Researcher: The target is guanylate kinase, the enzyme that phosphorylates GMP. Its sequence is: MLRRPLAGLAAAALGRAPPDGMSGPRPVVLSGPSGAGKSTLLKRLLQEHSGIFGFSVSHTTRNPRPGEENGKDYYFVTREVMQRDIAAGDFIEHAEFSGNLYGTSKVAVQAVQAMNRICVLDVDLQGVRNIKATDLRPIYISVQPPSLHVLEQRLRQRNTETEESLVKRLAAAQADMESSKEPGLFDVVIINDSLDQAYAELKEALSEEIKKAQRTG

The starting binder is a nanobody: QVQLVESGGGSVQAGGSLRLSCAASGSISNIIVMGWYRQAPGKQRELVAAIFTDLSTYYADFVKGRFTISRDNAKNTVYLQMNSLKPEDTAVYYCKATETNYRGGDDFYDYWGQGTQVTVSS

Where does it sit?

Modeller: It spans a target helix bearing E164, K168 and Q174, and a region of strands and loops around R65, F97 and D124. All structures here are computed, and each effect reflects a prediction about the interface rather than a measurement. Numbering is sequential along each chain, not an antibody scheme. Each variant is compared with the parent, the best design so far.

Researcher: Characterise the effect of N30R in CDR1 with Y102P in CDR3.

Modeller: Favourable: predicted binding improves, and this variant becomes the parent. N30 has no lasting contact, whereas R30 forms a salt bridge with target D124 and rests against Q126. The binder's tyrosine lies against target D124 and A175; proline instead meets target A95, F97 and Y102, and makes a backbone-to-backbone hydrogen bond with D124. Charge pairing and a stiffer loop may both help, but their contributions cannot be separated.

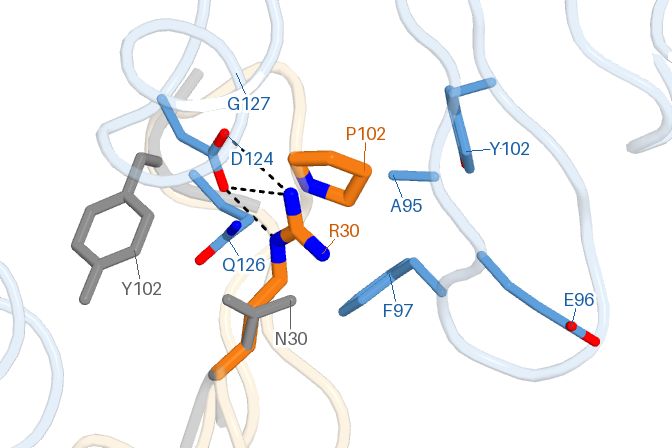
Y102P and N30R near target F97, D124 and Q126, with the old binder laid onto the new pose, old side chains gray, new ones orange and target residues blue. In every panel, a dashed line is a polar contact in that particular model; the description keeps to bonds found in a majority of the models.

Researcher: Help me understand how D106F, in CDR3, affects recognition.

Modeller: Predicted recognition suffers, so D106 stays. Aspartate hydrogen-bonds to target S34 and pairs with R169. Phenylalanine touches both but can make neither bond, suggesting that this spot prefers polar partners.

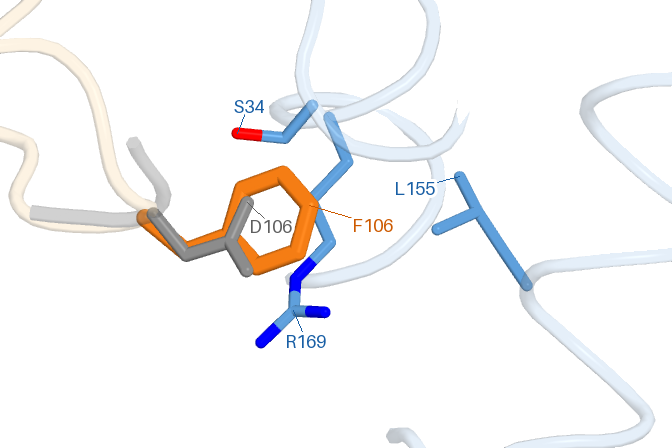
D106F beside target S34, L155 and R169.

Researcher: True or false: P102W with G104V, both in CDR3, would impair recognition.

Modeller: False; modelled recognition stays about steady, and the parent is kept. Tryptophan gives up proline's backbone bond and lies against target P33, D124, A172 and D176. Valine grazes target Y74, where glycine has no stable contact. The new packing may offset what is lost.

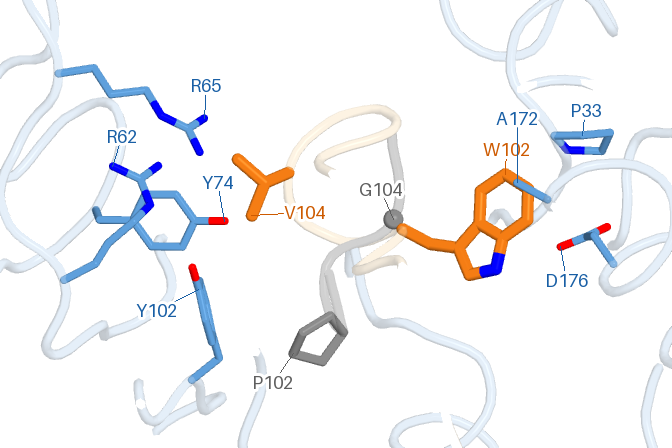
P102W and G104V near target P33, Y74 and D176, with the old binder laid onto the new pose.

Researcher: How do D106L and D107Y in CDR3 change affinity?

Modeller: They are predicted to lower it sharply. The parent's aspartates pair with target R169 and R65 respectively, and both replacements are uncharged. Losing those salt bridges is a plausible cause, though the variant cannot be placed reliably.

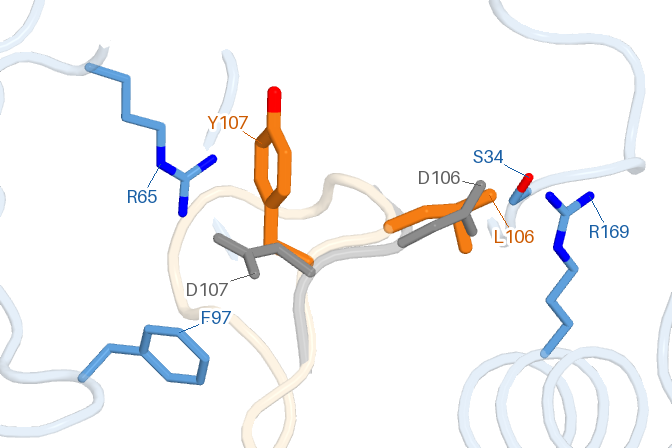
D106L and D107Y with target S34, R65 and R169.

Researcher: Characterise R30L in CDR1 combined with D107Y.

Modeller: Strongly unfavourable: predicted binding suffers. The substitutions remove the charges that pair with target D124 and R65. That may explain the drop, but the pose is too uncertain to describe new contacts.

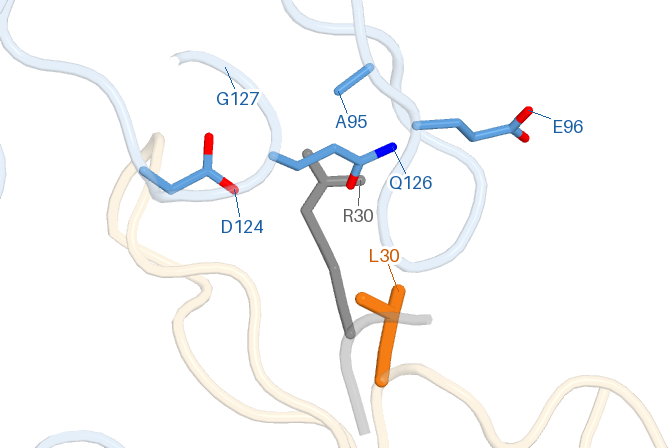
R30L with target A95, D124 and Q126.

Researcher: What does T100P, in CDR3, do to recognition?

Modeller: Predicted recognition improves, and P100 joins the parent. Threonine only brushes target F97 and A172, and proline just F97, so contacts don't explain the gain. Proline restricts the backbone and may hold the loop in a suitable shape.

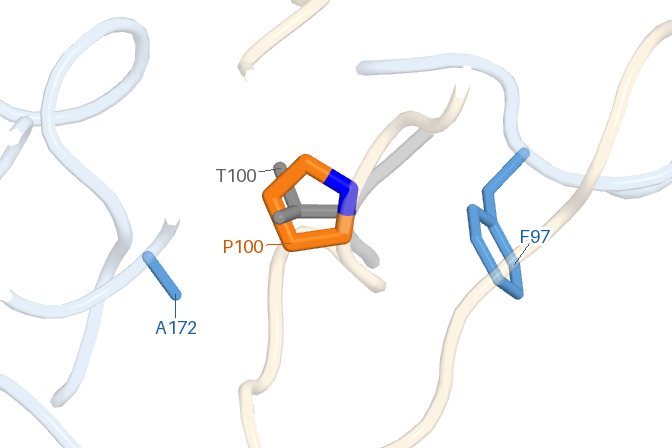
T100P near target F97 and A172.

Researcher: True or false: T53I in CDR2 with E99R in CDR3 would impair recognition.

Modeller: True, and severely, in the prediction. Isoleucine touches target Q174 and A175 but lacks the hydroxyl that threonine uses to bond with Q174. Binder position 99 stays against target F97 with its charge reversed. Binder R30 and P102 also lose their bonds to target D124, so the disturbance seems to spread.

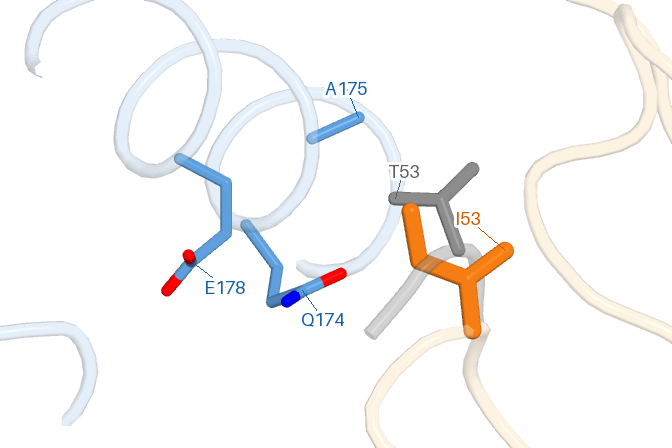
T53I beside target Q174, A175 and E178.

Researcher: How does affinity respond to P102R with D107Q?

Modeller: Predicted affinity falls steeply. Of proline's target contacts, arginine keeps only A95. Neutral glutamine merely skims target R65, where aspartate makes a salt bridge, and binder R103 loses its hold on target G103. Either substitution could be responsible.

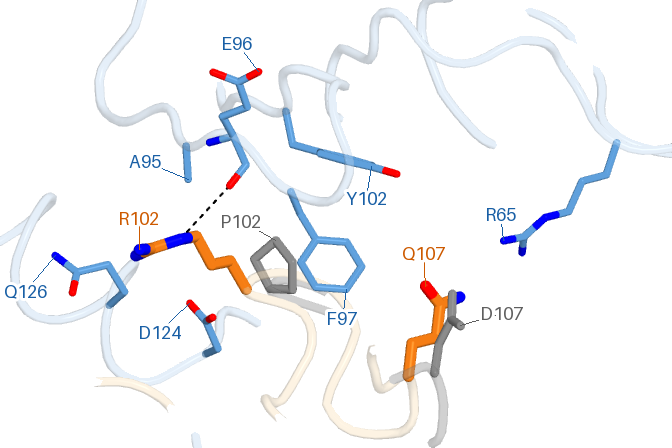
P102R and D107Q with target R65, A95 and F97.

Researcher: Characterise I32F in CDR1 with Y109L in CDR3.

Modeller: Very unfavourable for predicted binding. Phenylalanine meets the same target alanines as isoleucine, A171 and A172. Leucine keeps tyrosine's contact with target F97 but loses S98, while binder E99, P102 and R103 shed some packing. Extra bulk against the helix or a smaller side chain near F97 might unsettle the fit.

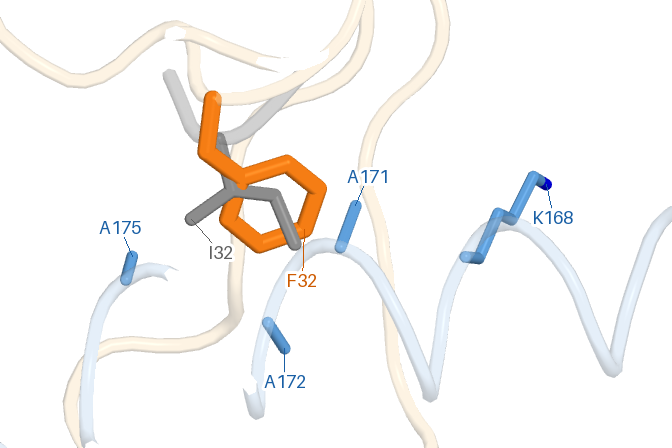
I32F near target K168, A171 and A172.

Researcher: I wonder how P102V with D107F affects recognition.

Modeller: Modelled recognition suffers badly. No dependable pose emerges, so it is unclear whether valine keeps any of proline's contacts. Phenylalanine cannot replace aspartate's salt bridge to target R65. As in the earlier variants that neutralise binder position 107, the lost charge is a suspect, but it comes with a second substitution.

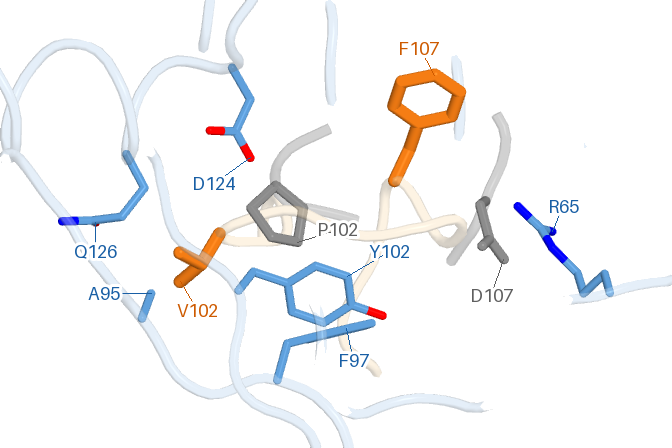
P102V and D107F with target R65, F97 and D124.

Researcher: N101I, in CDR3, would impair recognition. True?

Modeller: True; recognition is predicted to weaken. Asparagine rests on target F97, whereas isoleucine only grazes target R65 and Y102. The bonds from binder R30 and P102 to target D124 disappear too, so asparagine may help position its neighbours.

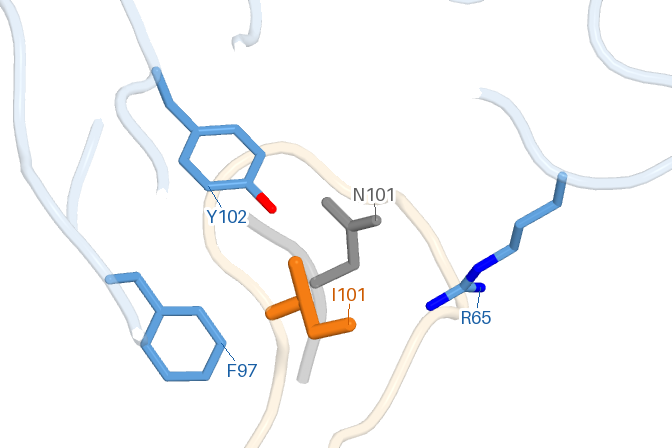
N101I near target R65, F97 and Y102.

Researcher: How do F52L in CDR2 and T98S in CDR3 change affinity?

Modeller: They are expected to lower it. Phenylalanine covers V167, L170 and A171 on the target helix, while leucine reaches A171 and Q174. Threonine leans on target K168, which serine hardly reaches, and binder Y58 loses its hydrogen bond to target E163. Both replacements are smaller, so they may cover the helix less well.

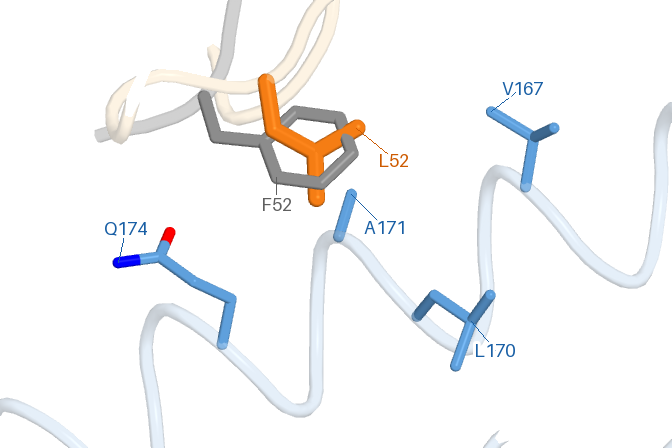
F52L beside target V167, L170, A171 and Q174.

Researcher: Characterise T53I together with P102Y, which restores the starting tyrosine.

Modeller: Unfavourable: computed binding suffers. Isoleucine trades threonine's hydrogen bond with target Q174 for contact with A175. Tyrosine sits against target D124 without proline's backbone bond or its packing around F97, and binder R103 loses hydrogen bonds to target S58 and G103. These losses could account for the decline, though neither substitution is isolated.

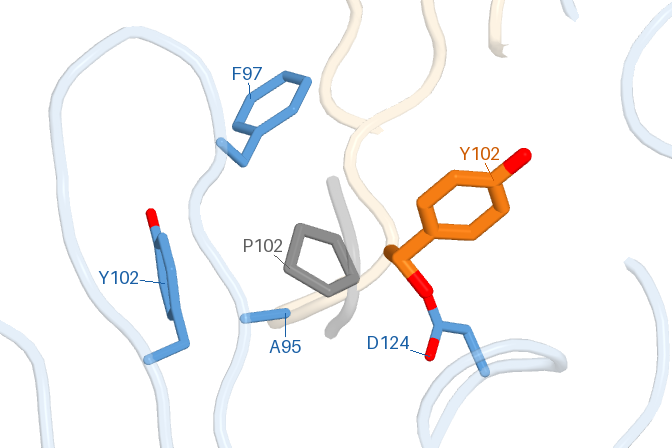
P102Y with target A95, F97, Y102 and D124.

Researcher: Help me understand what V33K in CDR1, paired with P102Y, does to recognition.

Modeller: Predicted recognition deteriorates greatly. In the parent, valine lies against target A171, a small nonpolar residue that probably suits a long, charged lysine poorly. Proline's contacts around target F97 and D124 may be lost as well, but this variant's placement is too doubtful to tell.

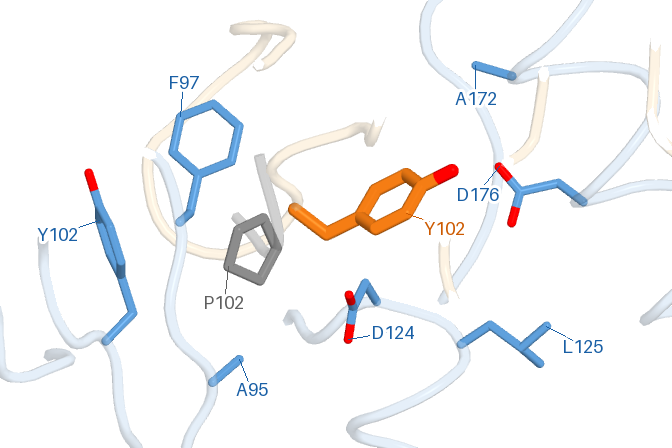
P102Y near target F97, D124 and D176, with the variant laid onto the parent's pose.

Researcher: D54S in CDR2 with D107E in CDR3 would impair recognition. True?

Modeller: Not true; predicted recognition improves, and both are carried forward. Binder D54 touches target Q174 but sits near the similarly charged E178. Serine removes that likely repulsion and hydrogen-bonds to Q174; binder S56 also gains a bond to it, while T53 loses its own. Glutamate at binder position 107 preserves aspartate's salt bridge to target R65 and its contact with F97. Relief of the charge clash is a plausible explanation, though the longer acid may contribute.

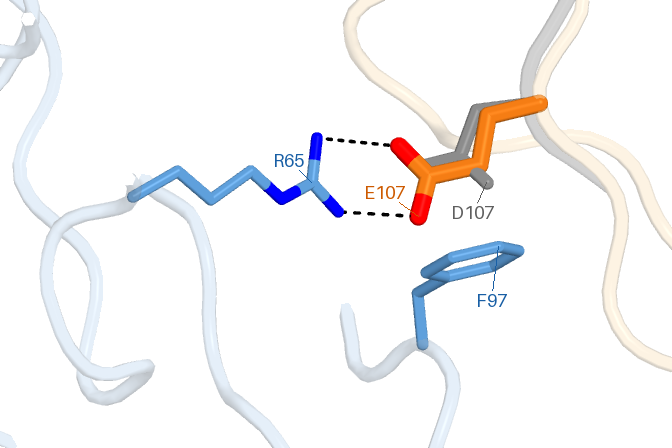
D107E beside target R65 and F97.

Researcher: Which design is best overall?

Modeller: The one carrying N30R, D54S, T100P, Y102P and D107E. It is predicted to bind far better than the start, with a confidently modelled interface. Its sequence is: QVQLVESGGGSVQAGGSLRLSCAASGSISRIIVMGWYRQAPGKQRELVAAIFTSLSTYYADFVKGRFTISRDNAKNTVYLQMNSLKPEDTAVYYCKATEPNPRGGDEFYDYWGQGTQVTVSS

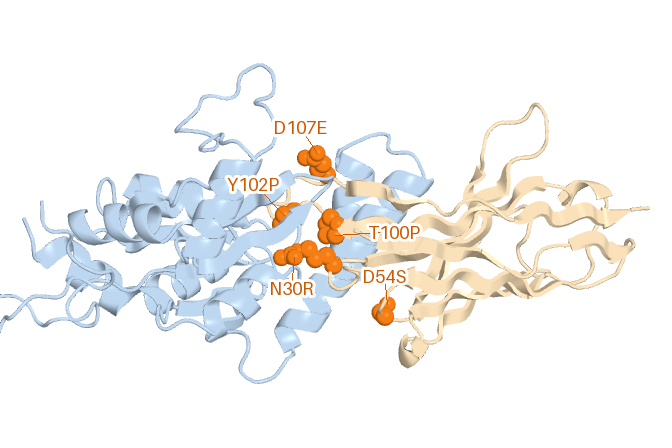
The whole final complex, with the target pale blue, the binder pale orange and the side chains that differ from the start as orange spheres.

Researcher: What does this target want from a binder?

Modeller: The predictions favour matched charges: acids at binder positions 106 and 107 for target R169 and R65, and arginines at 30 and 103 for target D124 and E93. Along the target helix, they favour nonpolar packing from binder I32, V33 and F52, with small, neutral hydrogen-bonding side chains near target Q174 and E178. In CDR3, they favour proline at 100, asparagine at 101 and proline at 102, although tryptophan at 102 is tolerated alongside G104V.

They argue against hydrophobic replacements at binder positions 101 and 106. Less certainly, because these substitutions come in pairs, they also discourage neutralising 107, enlarging 32, charging 33, or shrinking the aromatics at 52 and 109.